# Recognition of a Thiohalocapsa response regulator by a minibinder

A protein surface that mixes hydrocarbon, polar groups and charges poses a problem of exchange. Covering its nonpolar parts releases water favorably, but each polar group buried along the way needs a new partner. The response regulator from Thiohalocapsa, represented here by what may be a single domain, presents such a surface to a 75-residue minibinder.

Target sequence: MTEEQPVVLIADDSITNLHVLNNILRPHYHVKATRSGLRAVEIAVRDQPKAVLLDVMMPDLDGPDVCRRIKSQPGLEHTPVLFVTGSADDKVTTLCRAAGGAAVLTKPVDPKRLLAAVADLIATAAVADSTPGG

Starting binder sequence: PPPSAANRLSFREKMQFIRDFFDYVREFFRGPAAAGELGEALEDARIFMRIFRFIARDLLNNVPIFTDGDADADQ

Here is the predicted structure of the unmutated complex.
Amino acid sequence: MTEEQPVVLIADDSITNLHVLNNILRPHYHVKATRSGLRAVEIAVRDQPKAVLLDVMMPDLDGPDVCRRIKSQPGLEHTPVLFVTGSADDKVTTLCRAAGGAAVLTKPVDPKRLLAAVADLIATAAVADSTPGG
Amino acid sequence: PPPSAANRLSFREKMQFIRDFFDYVREFFRGPAAAGELGEALEDARIFMRIFRFIARDLLNNVPIFTDGDADADQ
């Protein structure tokens, strides 16, 4: 079976941020991008991404709500979500983790740290899918 | 029909996007994420130059850049 690059979904209402993230990620991943939190949920259901990168603040549906909705979908319960935020205060981090986020990075993102975080999250999720108790 | 032609940016919008990208890079190198060592800083700069080349190519070819049509570009 010939496998293509894993699908990664990014959602951010900033066009510049989407282009930066897409260009860091696209040498390694098949990137799906949207400016809308509601569209992010739809794309996640449709395309079953291996990781989701979410802006915390989007005008239609904020990142924590997107994360909760994605993880409530059949087959996406273990999909790792990485939050990307303009502010890394403890309150934002707590909200992101409570929604099921696996990590939080601050903008502007370090390209090397972003790539390492995404790869780590995908690898960790693959181990979780291989649950031994089954 | 040509994909996403309705989402082409004007010249002024293209210039604003380029300015926003350089502001992003400037903020990166002024902030805590920037590497302190020269070798790491040069590697970061090479990565941002690669990103800039892809953005410039997309702007010259009128490829959609995630404006009002970002959901349509996923189809």

All structures here, and all judgments of whether a change helps, harms or preserves binding, are computed rather than measured. Each variant is made from and compared with the parent sequence, meaning the best design up to that point.

## 1. Y24F and Q75M

The thing to know about Y24F with Q75M is that the pair weakens the predicted interaction. One substitution removes a hydroxyl from the binder's first helix, and the other makes its last side chain nonpolar. Neither design has a reliable placement on the target, so contacts cannot explain the result. The starting design remains the parent sequence.

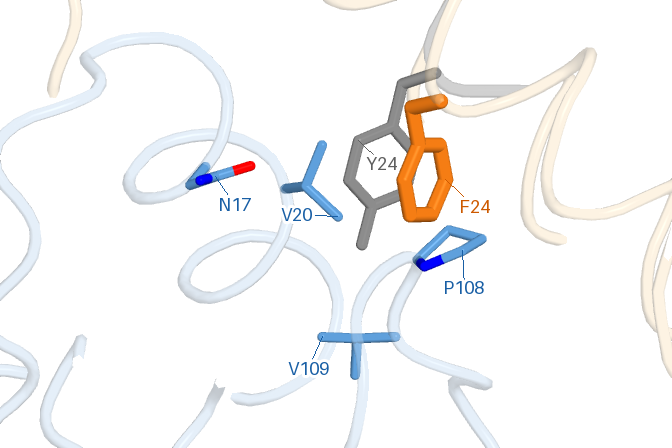
Y24F near target Asn17, Val20, Pro108 and Val109, with the old side chain gray, the new one orange and target residues blue. Throughout, dashed lines are the polar contacts of just the one model drawn; the text counts only contacts that most of the models share.

## 2. F54G

For F54G, the predicted call is essentially unchanged binding. The substitution strips an aromatic side chain from the binder's second helix. The docking stays uncertain with or without the ring, leaving no interface to interpret, and the substitution is not kept.

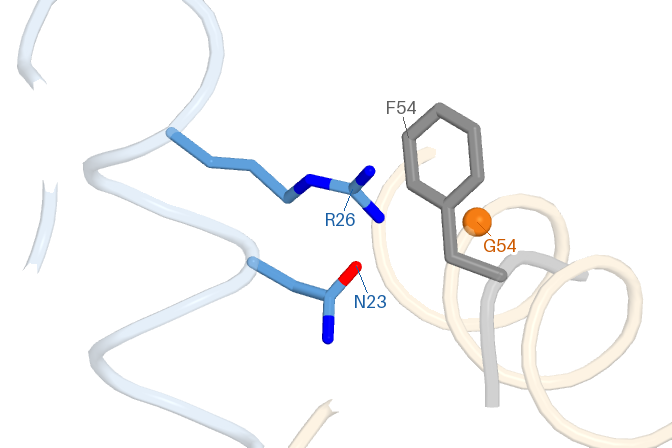
F54G with target Asn23 and Arg26.

## 3. F17V and G31R

With F17V and G31R, the binder's modelled hold becomes far tighter. A well-defined complex appears, with both first-helix positions engaged. Binder Val17 rests against target Ile15 and makes a backbone hydrogen bond to target Thr16, while binder Arg31 hydrogen-bonds to the backbone of target Pro108.

Valine may fit where phenylalanine is too bulky, and arginine offers donors that glycine lacks, but their contributions are not separated. Both enter the parent sequence.

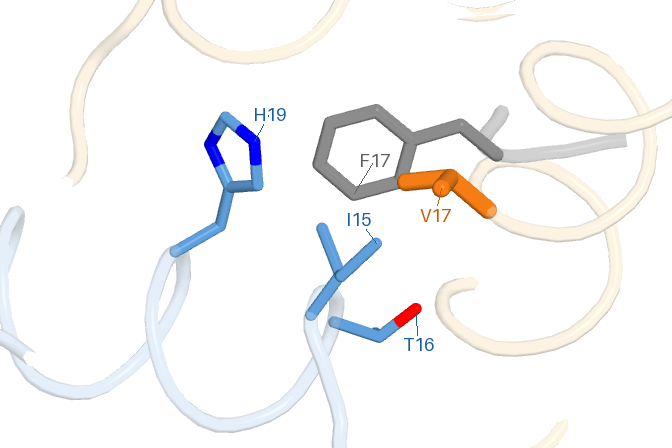
F17V with target Ile15, Thr16 and His19.

## 4. I65H

The main point about I65H is that it leaves the predicted interaction much as it was. In the binder's tail, Ile65 lies against target His19, whereas histidine lies against target Ile15. Binder Thr67 loses its hydrogen bonding to target Ala33, and binder Ala71 meets target Val31. The tail seems able to trade contacts at little cost. Ile65 stays.

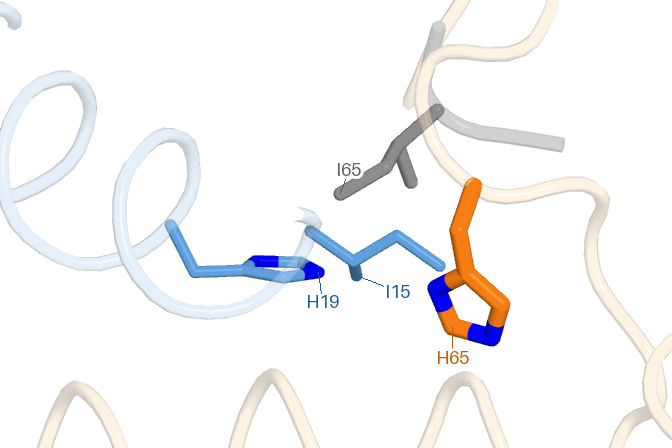
I65H with target Ile15 and His19, the old binder superimposed on the new pose.

## 5. I47E and F48D

For I47E with F48D, the prediction is greatly reduced binding. Both original second-helix residues cover target Pro111. Afterward, binder Glu47 has no stable partner and binder Asp48 sits near the like charge of target Asp110. The binder shifts, bringing its Ile51 onto the proline. Lost nonpolar cover and charge repulsion are plausible causes, and neither substitution is retained.

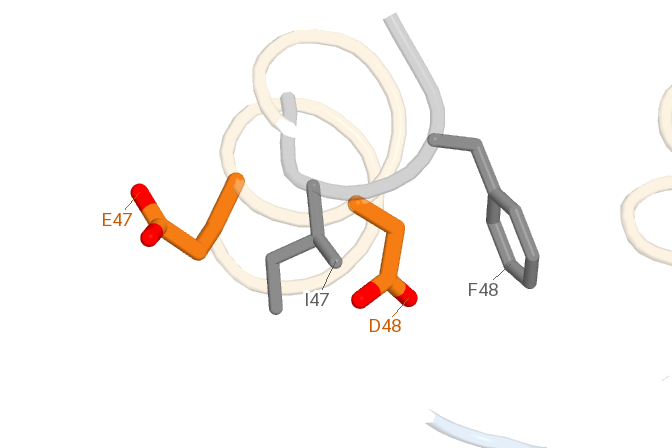
F48D and I47E, the old binder superimposed on the new pose, with no target residue near enough to draw.

## 6. D68W

With D68W, the computed hold is neither appreciably tighter nor looser. Binder Asp68, in the tail, forms a salt bridge with target Arg39; tryptophan instead spreads over target Leu18, His19, Asn22 and Ala33. Meanwhile, binder Phe66 leaves target Ile15 and Leu18, so gains and losses may cancel. The parent sequence stands.

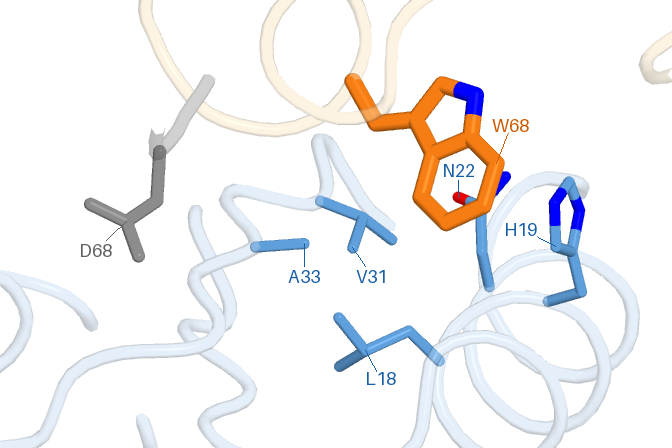
D68W with target Leu18, His19, Asn22, Val31 and Ala33, the old binder superimposed on the new pose.

## 7. F21W and I55V

What matters about F21W with I55V is that they weaken the modelled interaction. Binder Phe21, in the first helix, sits against target Val20, but the larger tryptophan only grazes that residue and target Thr16. On the second helix, binder Val55 keeps isoleucine's contact with target His19. A poorly fitting indole is a reasonable suspect, although the shorter valine may contribute. Both are set aside.

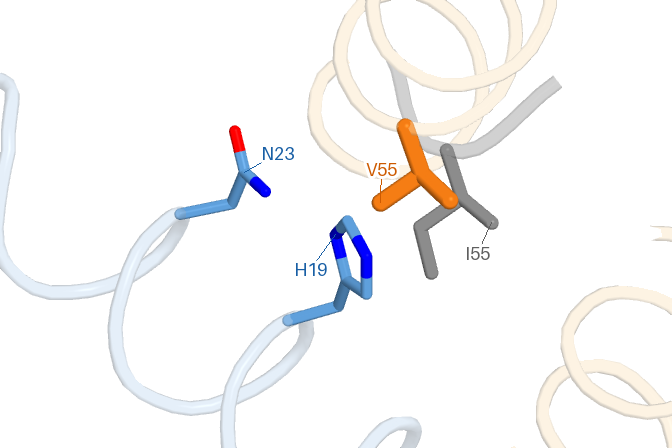
I55V with target His19 and Asn23.

## 8. V17A and F28Y

The predicted call on V17A with F28Y is reduced binding. Binder Ala17 keeps the backbone hydrogen bond to target Thr16 but no longer reaches target Ile15. Farther along the first helix, Tyr28 retains phenylalanine's contacts with target Pro108, Val109 and Asp110 while losing Pro111. Either loss of nonpolar contact could account for the decline, and the parent sequence is unchanged.

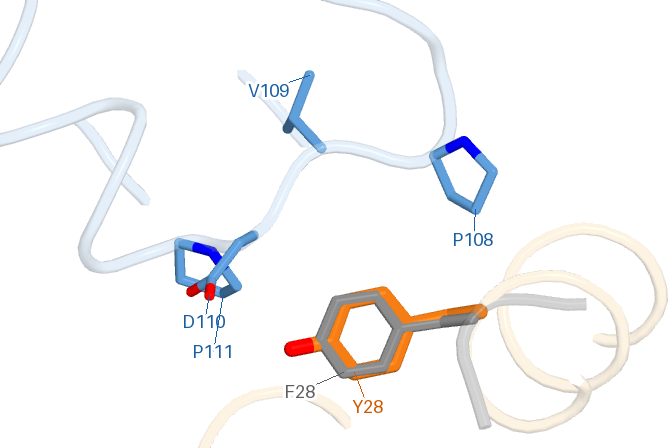
F28Y with target Pro108, Val109, Asp110 and Pro111.

## 9. P32K and D68P

With P32K and D68P, the expected hold is tighter. Binder Pro32 has no lasting target contact, whereas Lys32 forms a salt bridge with target Asp110; removing proline may also suit the first helix. In the tail, Pro68 gives up aspartate's bridge to target Arg39 and finds no replacement.

Elsewhere, binder Asp20 gains a hydrogen bond to target Thr16, and binder Arg31 to the backbone of target Lys107. The new charge pair is an attractive explanation, though it is not tested alone. Both substitutions are carried forward.

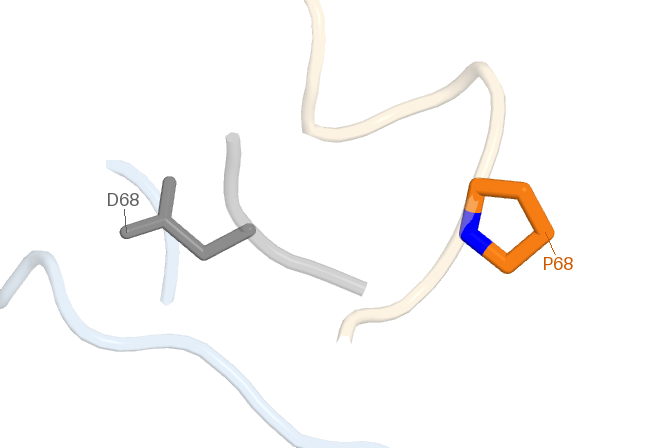
D68P, the old binder superimposed on the new pose, with no target residue near enough to draw.

## 10. D70A

The thing to know about D70A is that it leaves the computed interaction about the same. Binder Asp70 pairs with target Arg46, and alanine has no steady partner. A salt bridge from a flexible tail may scarcely repay the cost of ordering the chain and displacing water. Asp70 remains.

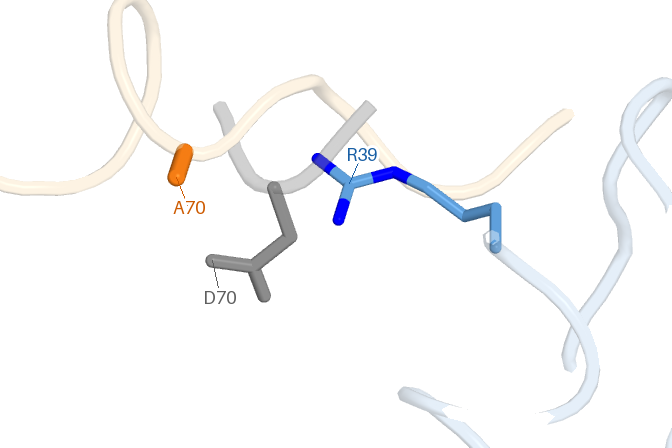
D70A with target Arg39, the old binder superimposed on the new pose.

## 11. Y24D and E43A

For Y24D with E43A, the prediction is reduced binding. Binder Tyr24 lies against target Val20 and Pro108 and hydrogen-bonds to the backbone of target Val109; aspartate preserves only the proline contact. On the second helix, alanine removes the salt bridge from binder Glu43 to target Lys112. Either loss could matter, and neither substitution is kept.

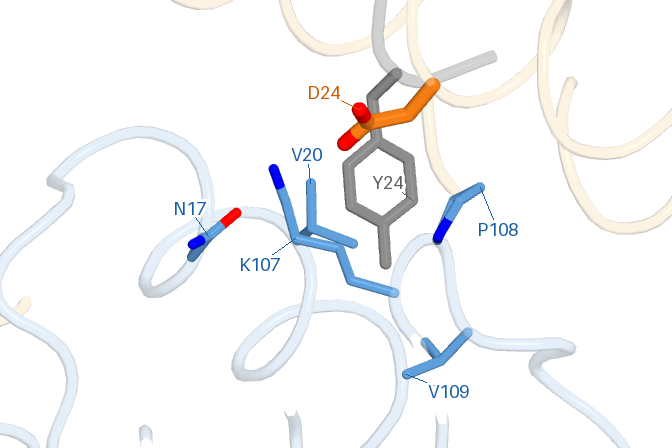
Y24D with target Asn17, Val20, Lys107, Pro108 and Val109.

## 12. E40S and I47T

With E40S and I47T, the modelled hold is about as tight as before. Serine removes the salt bridge between binder Glu40, in the loop joining the helices, and target Lys112. Binder Thr47 still touches target Pro111 but loses isoleucine's contact with that lysine. Neither original side chain appears essential, though the parent sequence keeps both.

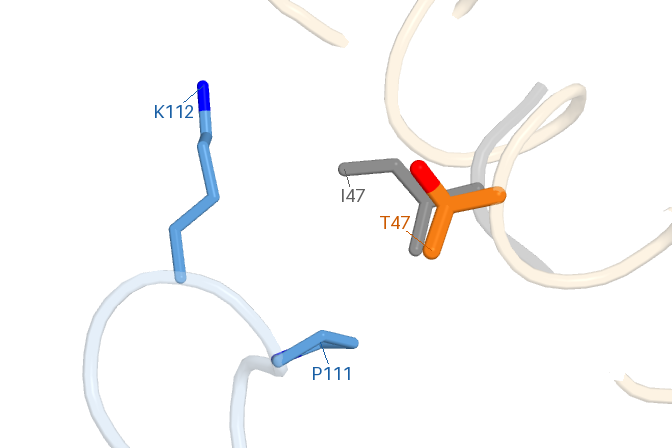
I47T with target Pro111 and Lys112.

## 13. D20V

The main point about D20V is that it weakens the predicted interaction. Binder Asp20, in the first helix, both touches target Thr16 and hydrogen-bonds to it. Valine maintains the contact, but its side chain cannot accept a hydrogen bond. This isolated substitution suggests that the threonine needs a polar partner as well as cover. Asp20 is retained.

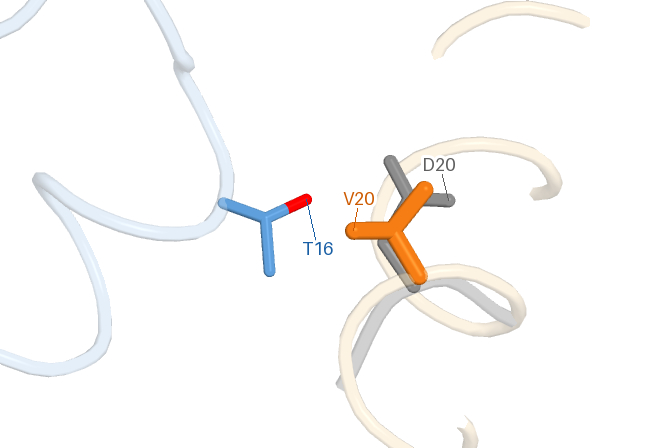
D20V with target Thr16.

## 14. V17N and E40Q

The predicted call on V17N with E40Q is greatly reduced binding. Binder Asn17 exchanges valine's contact with target Ile15 for a hydrogen bond to target Thr16, and binder Leu9 also leaves the isoleucine. Binder Gln40 merely brushes target Lys112, where glutamate forms a salt bridge.

Since variant 12 tolerates losing that bridge, the likelier cause is a polar amide beside a nonpolar patch. The parent sequence stands.

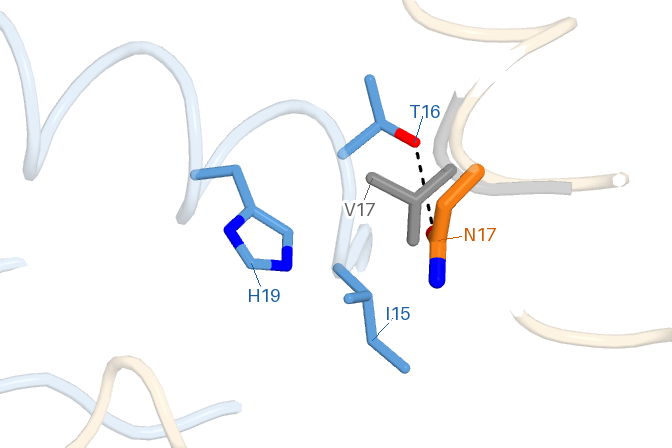
V17N with target Ile15, Thr16 and His19.

## 15. E40D and E43Y

With E40D and E43Y, the computed hold is looser. Both binder glutamates pair with target Lys112. The shorter Asp40 makes no stable contact, and Tyr43 lies against the lysine without balancing its charge. Comparison with variant 12 suggests that the lysine can spare binder Glu40 provided Glu43 remains, although other contacts also change here. Neither substitution is adopted.

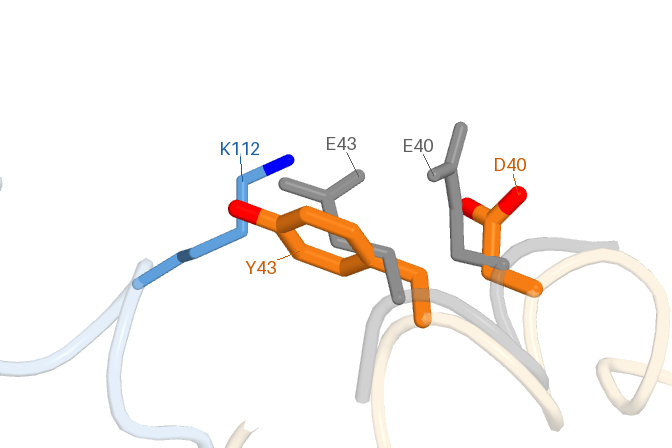
E43Y and E40D with target Lys112.

## 16. D20S and Y24F

What matters about D20S with Y24F is that they weaken the expected interaction. Binder Ser20 still touches target Thr16, and binder Phe24 covers target Val20, Pro108 and Val109. However, the hydrogen bonds to the threonine and to the Val109 backbone disappear. Shape alone seems insufficient, in keeping with variants 1 and 13, and the parent sequence is unchanged.

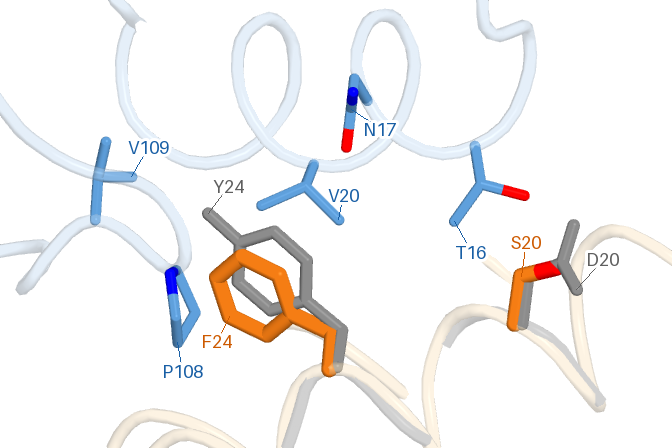
Y24F and D20S with target Thr16, Asn17, Val20, Pro108 and Val109.

## 17. F54G

For F54G in the present parent sequence, the prediction is enhanced binding. Binder Phe54 only skims target Asn23, and glycine has similarly marginal contact with target Asn23 and Arg26. Binder Val17 loses contact with target Ile15, and binder Asp70 its bridge to target Arg46, so the contacts do not explain the gain.

The same substitution is neutral in variant 2, suggesting that its effect depends on the rest of the binder. Gly54 is carried forward.

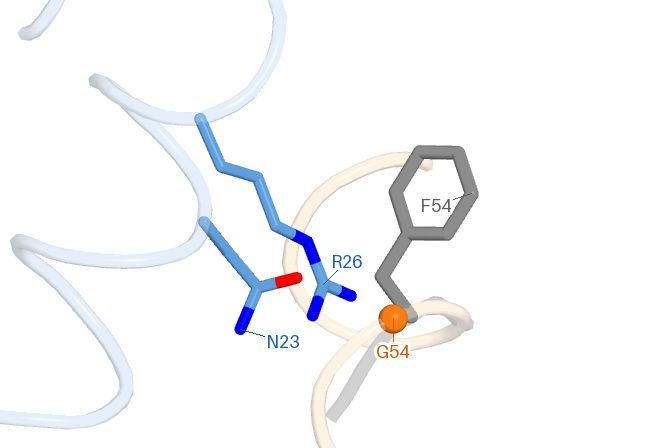
F54G with target Asn23 and Arg26.

## 18. F48W and F66L

With F48W and F66L, the modelled hold is tighter. Binder Trp48 keeps phenylalanine's contact with target Pro111 and also reaches target Val20. In the tail, Leu66 stays against target Arg35 while exchanging target Leu18 for Ile15 and Thr34. Binder Asp70 and Asp72 gain salt bridges with target Arg46 and Arg39, respectively.

Broader aromatic cover, a better-seated tail or both may be responsible. Both substitutions join the parent sequence.

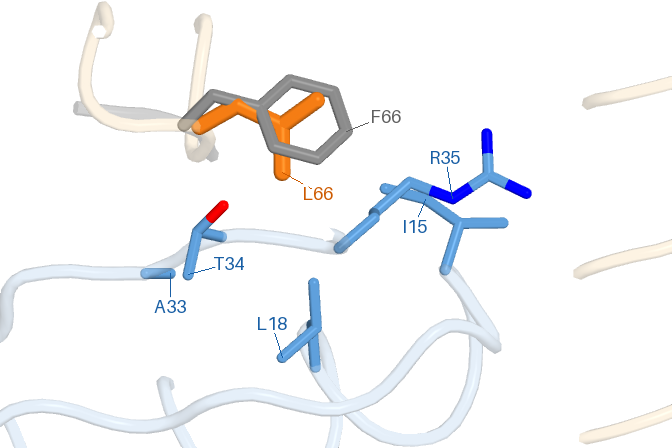
F66L with target Ile15, Leu18, Ala33, Thr34 and Arg35.

## 19. F28Y and I47E

The thing to know about F28Y with I47E is that they leave the predicted interaction essentially alone. Binder Tyr28 covers target Pro108, Val109 and Asp110 as phenylalanine does. Binder Glu47 loses contact with target Lys112 but still meets target Pro111, perhaps through its methylene groups.

This tolerance points toward F48D in variant 5 and V17A in variant 8 as the more damaging substitutions, although the backgrounds differ. The parent sequence is kept.

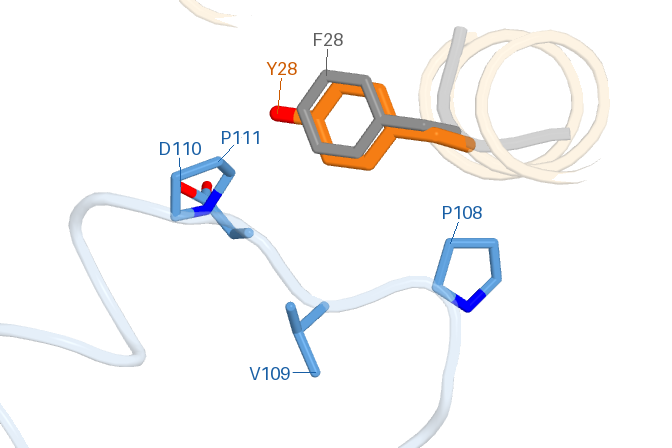
F28Y with target Pro108, Val109, Asp110 and Pro111.

## What the target asks of a binder

The best design overall is variant 18, which carries F17V, G31R, P32K, F48W, F54G, F66L and D68P. Its predicted binding is far better than that of the starting design, and its interface is modelled with confidence.

Final binder sequence: PPPSAANRLSFREKMQVIRDFFDYVREFFRRKAAAGELGEALEDARIWMRIFRGIARDLLNNVPILTPGDADADQ

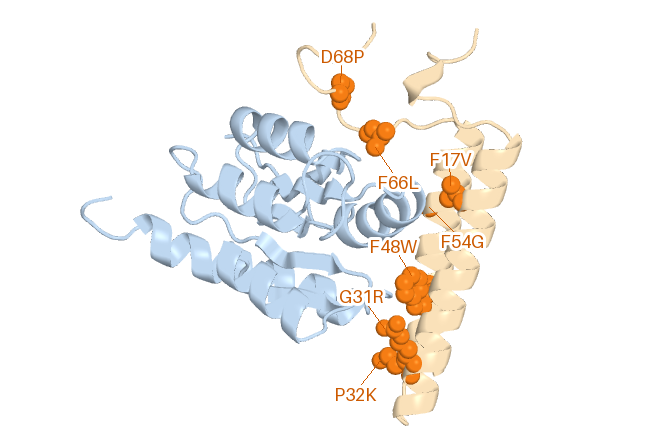
The whole final complex, with the target pale blue, the binder pale orange and side chains that differ from the start as orange spheres.

The predictions favor a pair of helices that lays nonpolar side chains over the target's Ile15 to Ile24 helix and its Pro108 to Pro111 segment. Binder position 17 does best with a compact hydrophobic residue, valine, and position 48 with a large aromatic one. Binder Phe21, Ile51, Ile55 and an aromatic ring at position 28 complete this face.

Around it, the favored designs match polar groups to specific partners. Binder Asp20 serves target Thr16, while binder Tyr24 and Arg31 address the target backbone at Val109 and Lys107. Binder Lys32 complements target Asp110, and a glutamate, probably most usefully at binder position 43, complements target Lys112. Binder positions 40 and 47 and tail positions 65, 68 and 70 appear more permissive. Glycine is favored at position 54 in a well-docked binder, for reasons that remain unclear.

The predictions argue against phenylalanine, alanine or asparagine at binder position 17, extra bulk at 21, an acid at 48, lost hydrogen bonding at 20 or 24, and leaving target Lys112 without a countercharge. Most of these preferences are inferred from paired substitutions, so they are less certain for any one residue than for the combinations examined.